# Side-chain changes in a minibinder against a DUF7878 protein

The starting design was an 83-residue minibinder that laid two helices and their connecting loop against a DUF7878 domain-containing protein from Actinomycetes. Binding was never measured; every structure and outcome here came from a prediction model.

Target sequence: MTEVELVYDRLRTDDLRGTTQADYLVAFDAHIRLLEGDEVIYDEAGFPVVELARSLRIWLGDPGESDFEFDSMSYEEPGAIAIRNTPAGWVFGSVFAPSVWTNPAEWRAVDECCRHFIARVEADLDGLGLDPGDVLR

Starting binder: NYLKAVEKFMKEKVEKFREVLKDNANEESKRIFIRKIIKNFEIFLVGKVSDDEQAKVEAFFKDKEQLKIAEDRVFKLMKEMLK

Predicted complex (target, then binder):
């Protein structure tokens, strides 16, 4: 079973200038990668990983029926990360790399992938002295 | 006109995310947000235009005077919309 992962590194924190939720959501960028096994499906420097974590957390709280398309405050087009339910199962992709989607997976794999990503972002926020529940609310 | 397109993009995002953005009182954070919007709009346009037009898009977004005009106008628009 090839695992789908959302991972990031090189989290930048030097744009943080205030203490509102909006300040936190716009301040943090990282190099994100969407992986399936050894394959890089999509990668982007300067990606708003905290905003994605918030969007995924909200989406998972109302599970099941709708596709996910990341609608960022700063991207013109939704779907920089997209998770779509197809007849064969759930697939991950990006509108910025539209020719490659992951192999279909069951919801459990989607849920686990998303929750692992959210947990990583929450841990980084906690390490910065911020309340993850407040930032991601 | 790229400046008008950036303003339309910003207007749409402020309308959609008003609840989150309404409490952003910090002027520097608003400027940072606006710069990120402008940068991401450049990336979006480069992905949509022909190779011939790509250099024109990149030249517009490298022009420091045009970018300052864009940032200032978008900043005023954001403040008006979030009153």
């Amino acid at each position: 079973m090839t695992e789908v992962e959302l991972v990031y590194d090189r989290l930048r924190t030097d744009d943080l200038r205030g203490t509102t939720q909006a300040d936190y959501l716009v301040a943090f960028d990282a190099h994100i990668r969407l992986l399936e096994g050894d394959e890089v499906i999509y990668d982007e420097a300067g990606f708003p990983v905290v905003e994605l974590a918030r969007s995924l957390r909200i989406w998972l709280g109302d599970p099941g029926e709708s596709d996910f398309e990341f609608d960022s405050m700063s991207y013109e087009e939704p779907g920089a990360i997209a998770i779509r339910n197809t007849p064969a199962g759930w697939v991950f992709g990006s509108v910025f790399a539209p020719s490659v989607w992951t192999n279909p997976a069951e919801w459990r794999a989607v849920d686990e992938c998303c929750r692992h990503f959210i947990a990583r972002v929450e841990a980084d926020l906690d390490g910065l002295g911020l309340d993850p529940g407040d930032v991601l609310r | 006109n790229y400046l008008k397109a950036v303003e339309k993009f910003m207007k749409e995002k402020v309308e959609k995310f008003r609840e989150v953005l309404k409490d952003n009182a910090n002027e520097e954070s608003k400027r940072i947000f606006i710069r990120k919007i402008i940068k991401n709009f450049e990336i979006f346009l480069v992905g949509k235009v022909s190779d011939d037009e790509q250099a024109k898009v990149e030249a517009f977004f490298k022009d420091k005077e045009q970018l300052k005009i864009a940032e200032d106008r978008v900043f005023k628009l954001m403040k008006e919309m979030l009153k």

The binder's first helix followed the target loop from Asp71 to Glu76, with Lys13 and Lys16 forming salt bridges to Asp71, and Phe17 and Leu21 resting on Met73. Its second helix ran from the target's Asp15 and Arg17, across Val26 and Ser74, to Glu77. Each variant was made from, and compared with, the working design, meaning the best one so far.

## Val20→Ile/Phe33→Leu

Val20, on the binder's first helix, touched target Ala22, while Phe33, on the second, lay against target Val26 and Met73. The variant scored far above the start and became the working design. Ile20 now reached target Leu25 as well, and Leu33 added Ser74 to the old contacts. The aliphatic pair probably fitted this largely nonpolar patch better, although neither change could be credited separately.

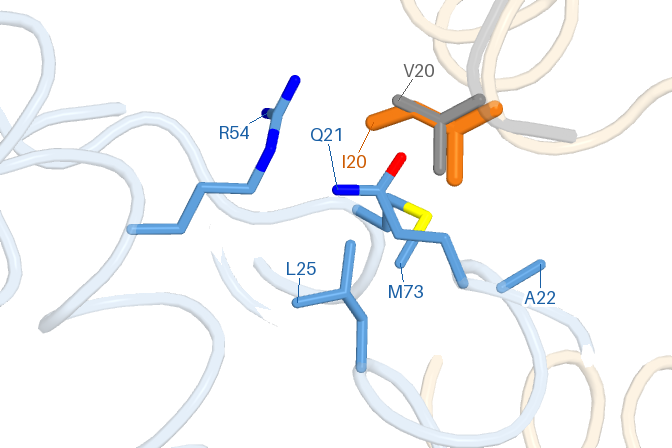
Val20→Ile, with the old side chain gray, the new one orange, and target Gln21, Ala22, Leu25, Arg54 and Met73 blue. These views use one predicted model apiece and draw its polar contacts as dashes; some don't hold up in repeat predictions, and the text doesn't count them.

## Ile20→Tyr/Ser29→Trp

Ile20 sat on target Ala22 and Leu25, and Ser29, early in the second helix, hydrogen-bonded to target Asp23. Predicted binding was far weaker, and the changes were dropped. The model could not place the binder with confidence, so there were no new contacts to interpret. One or both rings may have been too bulky.

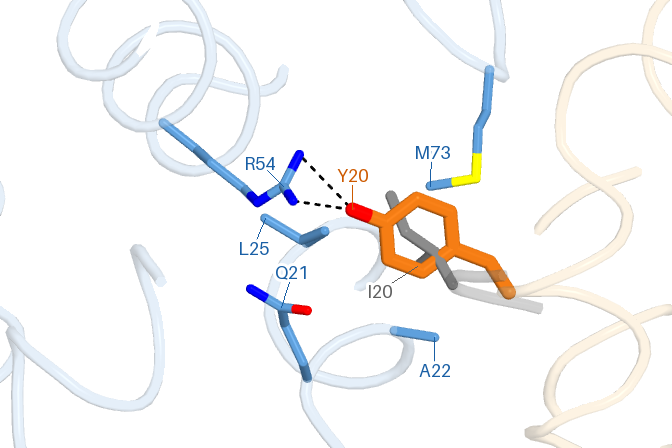
Ile20→Tyr among target Gln21, Ala22, Leu25, Arg54 and Met73.

## Asn24→Gln

In the binder's connecting loop, Asn24 rested against target Thr20. Lengthening it left predicted binding about the same, so asparagine stayed. Gln24 touched target Ala22 and hydrogen-bonded to target Asp23, but the backbone of binder Asn26 lost its own bond to that aspartate, which suggested an even trade.

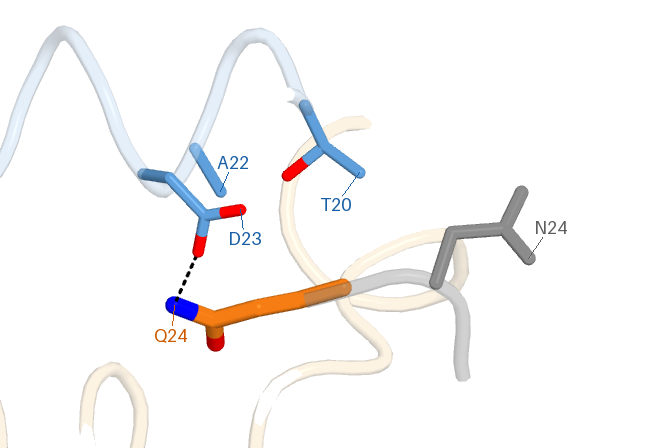
Asn24→Gln beside target Thr20, Ala22 and Asp23.

## Ile32→Val

Ile32, on the second helix, spanned target Asp15, Arg17 and Val26. The valine variant scored below the working design and was set aside. One carbon shorter, it kept Asp15 and Val26 but no longer reached Arg17, and that lost packing was the likely cost.

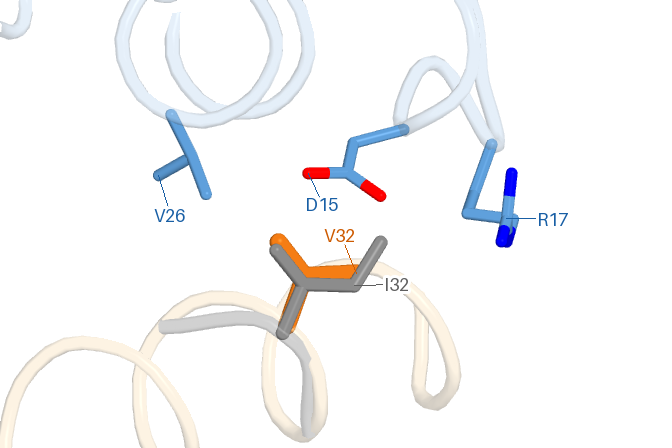
Ile32→Val with target Asp15, Arg17 and Val26.

## Phe44→Gln

Farther along the second helix, Phe44 lay against target Glu76 and Glu77. By the model, this variant was more likely to bind, and it became the working design. Gln44 contacted target Phe96 instead. Binder Lys13 also settled against target Glu76, while binder Glu12 no longer sat close to that like charge. A polar side chain probably suited this acidic edge better than a hydrophobic ring.

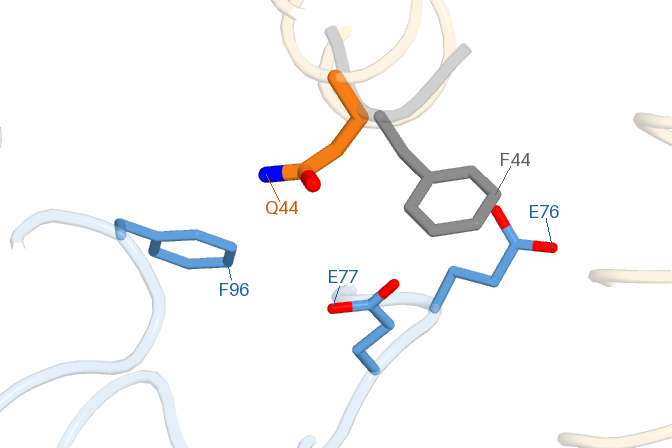
Phe44→Gln near target Glu76, Glu77 and Phe96.

## Asn24→Gln, with Gln44 present

The loop change was repeated in the new working design, where Asn24 only grazed target Thr20. The two scored about level, and the change was not kept. Gln24 again met target Ala22 and Asp23 as binder Asn26 lost its backbone bond. An added salt bridge from binder Lys36 to target Asp15 brought no evident benefit.

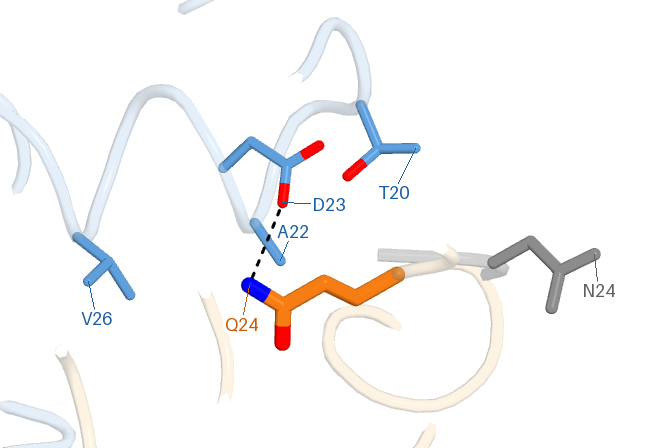
Asn24→Gln with target Thr20, Ala22, Asp23 and Val26.

## Lys16→Leu/Ile32→Val

Lys16 formed a salt bridge from the first helix to target Asp71, and Ile32 covered target Asp15, Arg17 and Val26. The variant scored far below the working design and was discarded. Leu16 lay along target Asp71, Ser72 and Met73 without a charge to offer, and Val32 again fell short of Arg17. Binder Phe17 also lost contact with Asp71 and Ser72. Loosening both helices at once may have explained the size of the drop.

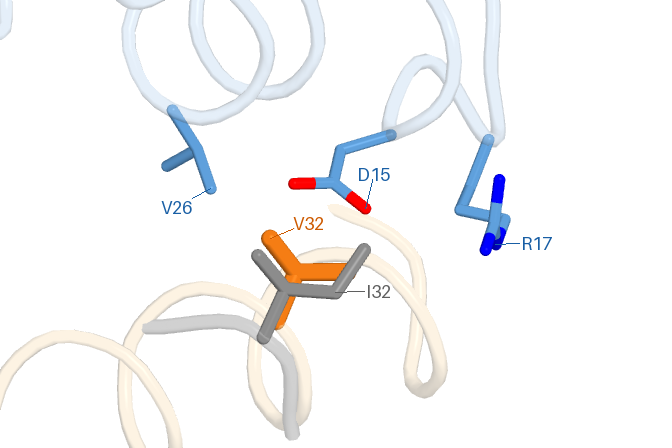
Ile32→Val against target Asp15, Arg17 and Val26.

## Phe17→Tyr

The ring of Phe17, on the first helix, rested on target Asp71, Ser72 and Met73. Adding a hydroxyl made little difference to predicted binding, and phenylalanine was retained. Tyr17 preserved the packing and hydrogen-bonded to the Asp71 backbone, perhaps only repaying the cost of taking the hydroxyl out of water.

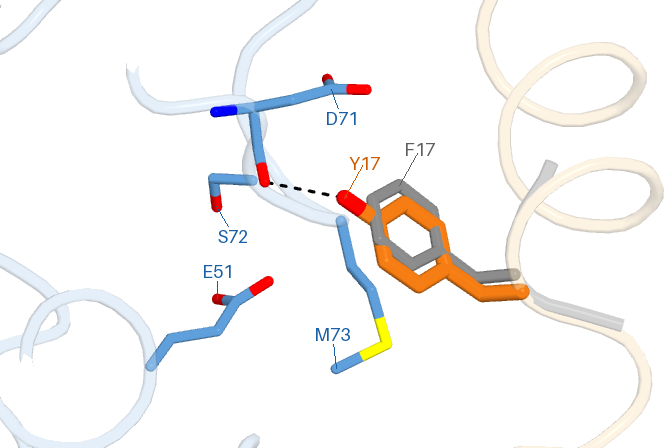
Phe17→Tyr among target Glu51, Asp71, Ser72 and Met73.

## Val6→Leu/Lys16→Leu

Val6, early in the first helix, had no consistent contact with the target, whereas Lys16 paired with target Asp71. Predicted binding was weaker, so neither change was kept. Leu6 stayed out of the interface, and Leu16 merely brushed Asp71. The missing salt bridge was the likelier cause, though an effect of Leu6 within the binder could not be excluded.

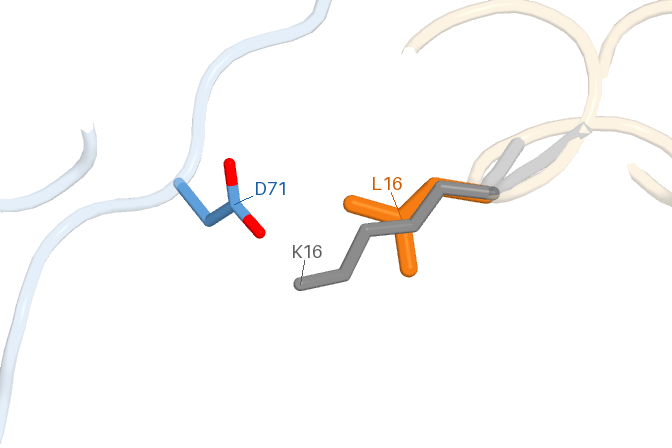
Lys16→Leu opposite target Asp71.

## Lys13→Arg/Leu33→Val

Lys13 made a salt bridge to target Asp71, hydrogen-bonded to the backbone of Ser72 and Tyr75, and touched Met73 and Glu76. Binder Leu33 sat on target Val26, Met73 and Ser74. The model rated this variant far less likely to bind, and it went no further. Arg13 retained only Met73 and Tyr75, while Val33 contacted target Ala22, Asp23 and Val26. Arginine's broad head may have fitted poorly where lysine had sat, but valine's withdrawal from the same target loop could also have mattered.

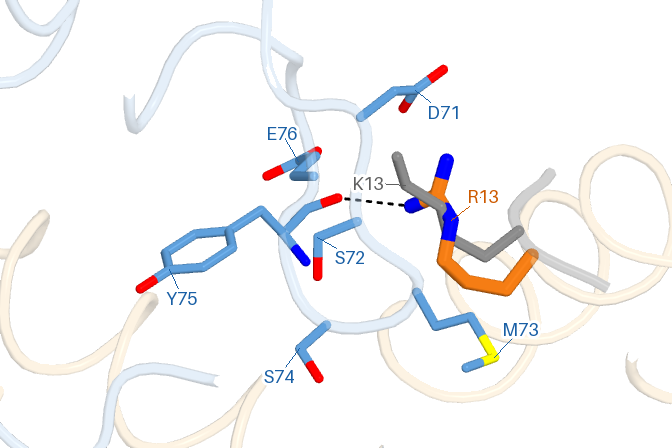
Lys13→Arg against the target loop from Asp71 to Glu76.

## Glu12→Lys/Ile32→Val

Glu12, on the first helix, had no stable partner on the target, and Ile32 touched target Asp15, Arg17 and Val26. This pair scored about the same as the working design and was not adopted. Lys12 formed a salt bridge to target Glu77 as binder Lys48 lost its own, and Val32 again missed Arg17. Since valine alone had scored lower, the charge reversal near the acidic loop may have compensated for it.

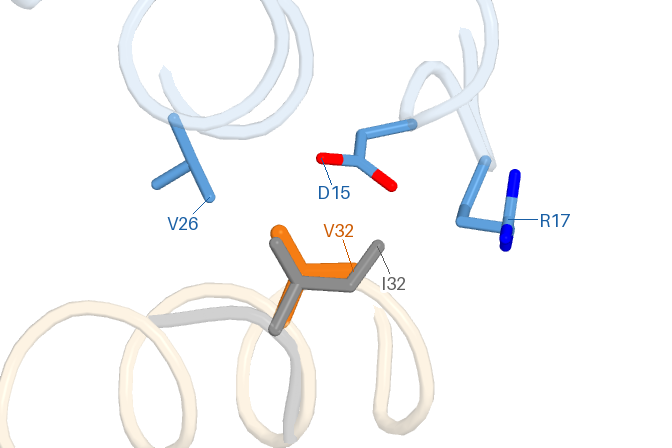
Ile32→Val beside target Asp15, Arg17 and Val26.

## Lys16→Arg

Lys16 both touched target Asp71 and paired with its charge. With arginine, the binder was about as likely to bind, by the model, and lysine stayed. Arg16 maintained the salt bridge, suggesting that positive charge mattered more here than exact shape.

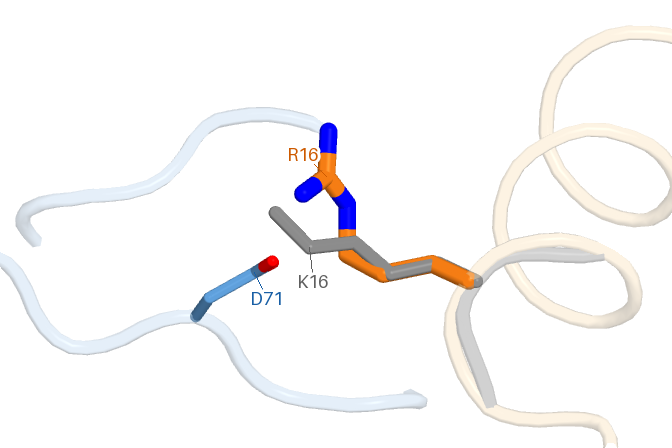
Lys16→Arg facing target Asp71.

## Ala25→Asp

Ala25, in the binder's loop, made only glancing contact with target Thr20, Ala22 and Asp23. Predicted binding became much weaker, and the change was rejected. Asp25 found no lasting partner. Farther away, binder Lys16 lost its salt bridge to target Asp71 and approached the positively charged target Arg54. Repulsion between the new carboxylate and target Asp23 plausibly shifted the binder.

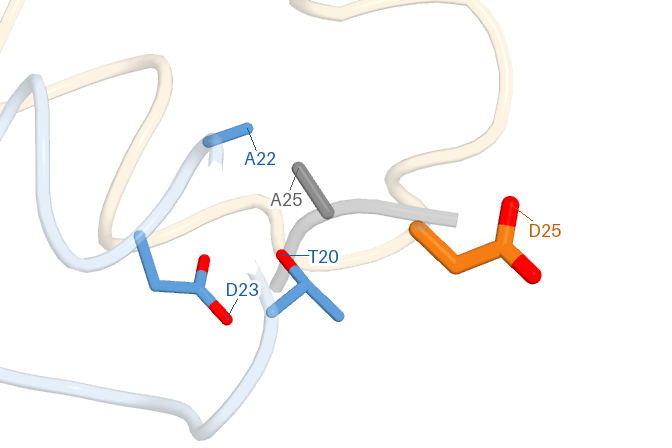
Ala25→Asp near target Thr20, Ala22 and Asp23.

## Phe17→Tyr/Ile43→Lys

Phe17 covered target Asp71, Ser72 and Met73, while Ile43, on the second helix, made no regular target contact. The variant scored roughly level with the working design, which stayed in place. Tyr17 kept the packing and hydrogen-bonded to both the backbone and side chain of Asp71, and Lys43 formed a salt bridge with the target's Glu44. Competition from water may have left these polar contacts worth little.

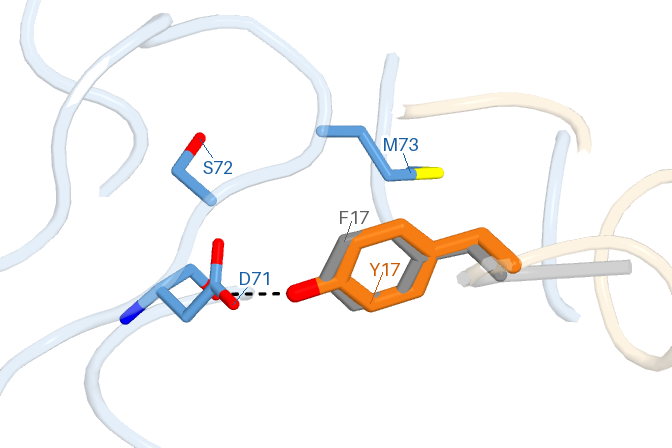
Phe17→Tyr over target Asp71, Ser72 and Met73.

## Ile20→Lys/Gln44→Asn

Ile20 lay on target Ala22 and Leu25, and Gln44 on target Phe96. Together the changes scored far below the working design and were dropped. Lys20 touched target Leu25 and Met73 but brought its charge near Arg54, and binder Leu21 lost Met73. Asn44 hydrogen-bonded to target Glu76. A lysine in a nonpolar patch beside an arginine was the more obvious liability, although it was not tested alone.

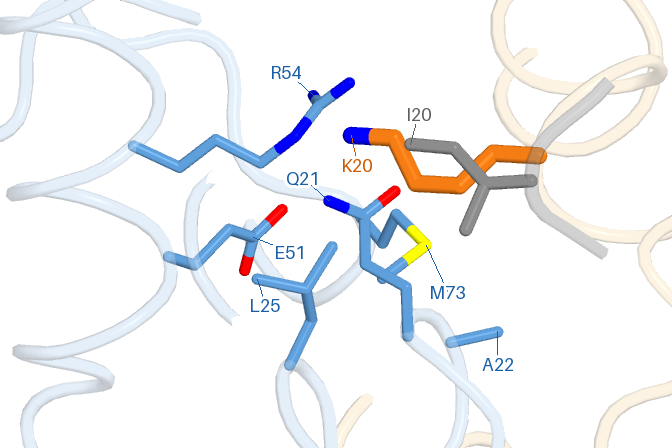
Ile20→Lys among target Gln21, Ala22, Leu25, Glu51, Arg54 and Met73.

## Phe17→Leu/Asp23→Ser

Phe17 contacted target Asp71, Ser72 and Met73, and the binder's own Asp23, in its loop, skimmed target Thr20 and Arg137. By the model, the variant was much less likely to bind, and it was not kept. Leu17 held only Met73, and Ser23 had no persistent contact. Binder Phe9 lost target Ser74 and Tyr75, and binder Lys13 lost its salt bridge to Asp71. The ring may have braced the first helix against the target loop, though the serine could have contributed to the loss.

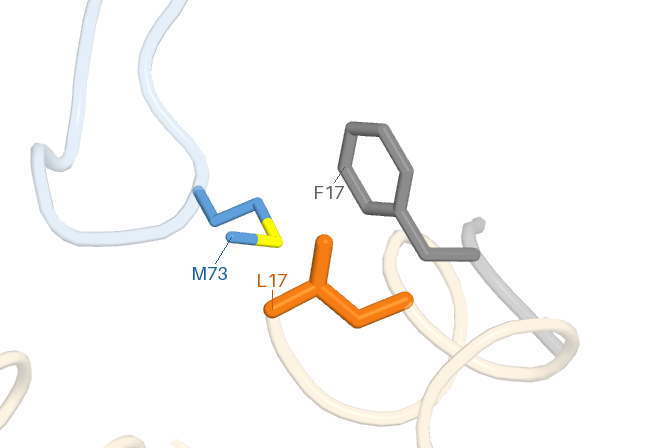
Phe17→Leu beside target Met73, with the old binder superimposed on the new pose.

## Gln44→Ser

Gln44 reached from the second helix to target Phe96. Shortening it left predicted binding essentially unchanged, and glutamine remained. Ser44 gave up Phe96 and only grazed target Glu76. The earlier gain at this position therefore probably owed more to removing phenylalanine than to touching Phe96.

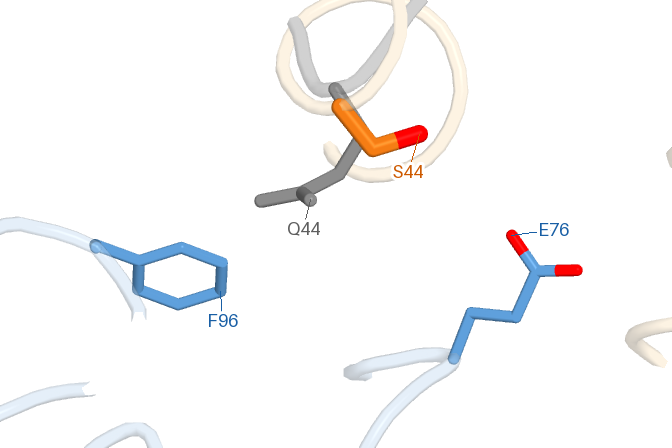
Gln44→Ser near target Glu76 and Phe96.

## Lys13→Leu/Lys36→Glu

Lys13 engaged target Asp71 and the backbone of Ser72 and Tyr75. On the second helix, Lys36 paired with target Asp29 and hydrogen-bonded to the backbone of target Val26. The variant scored far below the working design and was rejected. No reliable bound arrangement emerged. Leucine could not supply lysine's polar bonds, and glutamate would probably have repelled Asp29, but their effects could not be separated.

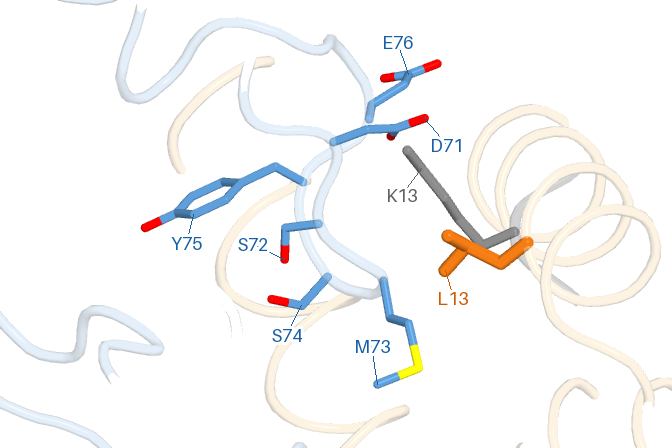
Lys13→Leu with target Asp71 through Glu76, the variant superimposed on the earlier design's pose.

## The best design: Val20→Ile/Phe33→Leu/Phe44→Gln

The best design carried these three changes. It scored far above the start, and its interface was predicted with confidence.

Final binder: NYLKAVEKFMKEKVEKFREILKDNANEESKRILIRKIIKNFEIQLVGKVSDDEQAKVEAFFKDKEQLKIAEDRVFKLMKEMLK

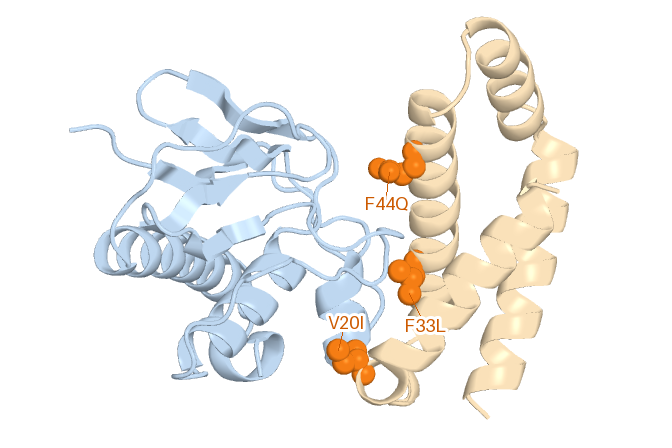
The whole final complex, with the target pale blue, the binder pale orange and the side chains that differ from the start as orange spheres.

## What this target wants from a binder

The predictions favored a hydrophobic center over target Ala22, Leu25, Val26 and Met73. The binder supplied it with medium-sized aliphatic residues, Ile20, Leu21 and Leu33, and an aromatic ring at position 17, where phenylalanine and tyrosine served about equally. Binder Ile32 extended the packing to target Arg17.

Around that center, the model favored positive side chains facing the target's acids: Lys13 and either lysine or arginine at position 16 toward Asp71, and Lys36 toward Asp29. Binder position 44 did better with polar glutamine or serine than with phenylalanine. Extra hydrogen bonds and salt bridges from positions 17, 24 and 43 gave no clear gain.

Single changes argued against aspartate at binder position 25 and valine at 32. Paired changes, where blame was less certain, argued against bulky rings at 20 and 29, positive charge at 20, shrinking 17 or 33, leucine at 16, and replacing the lysines at 13 and 36.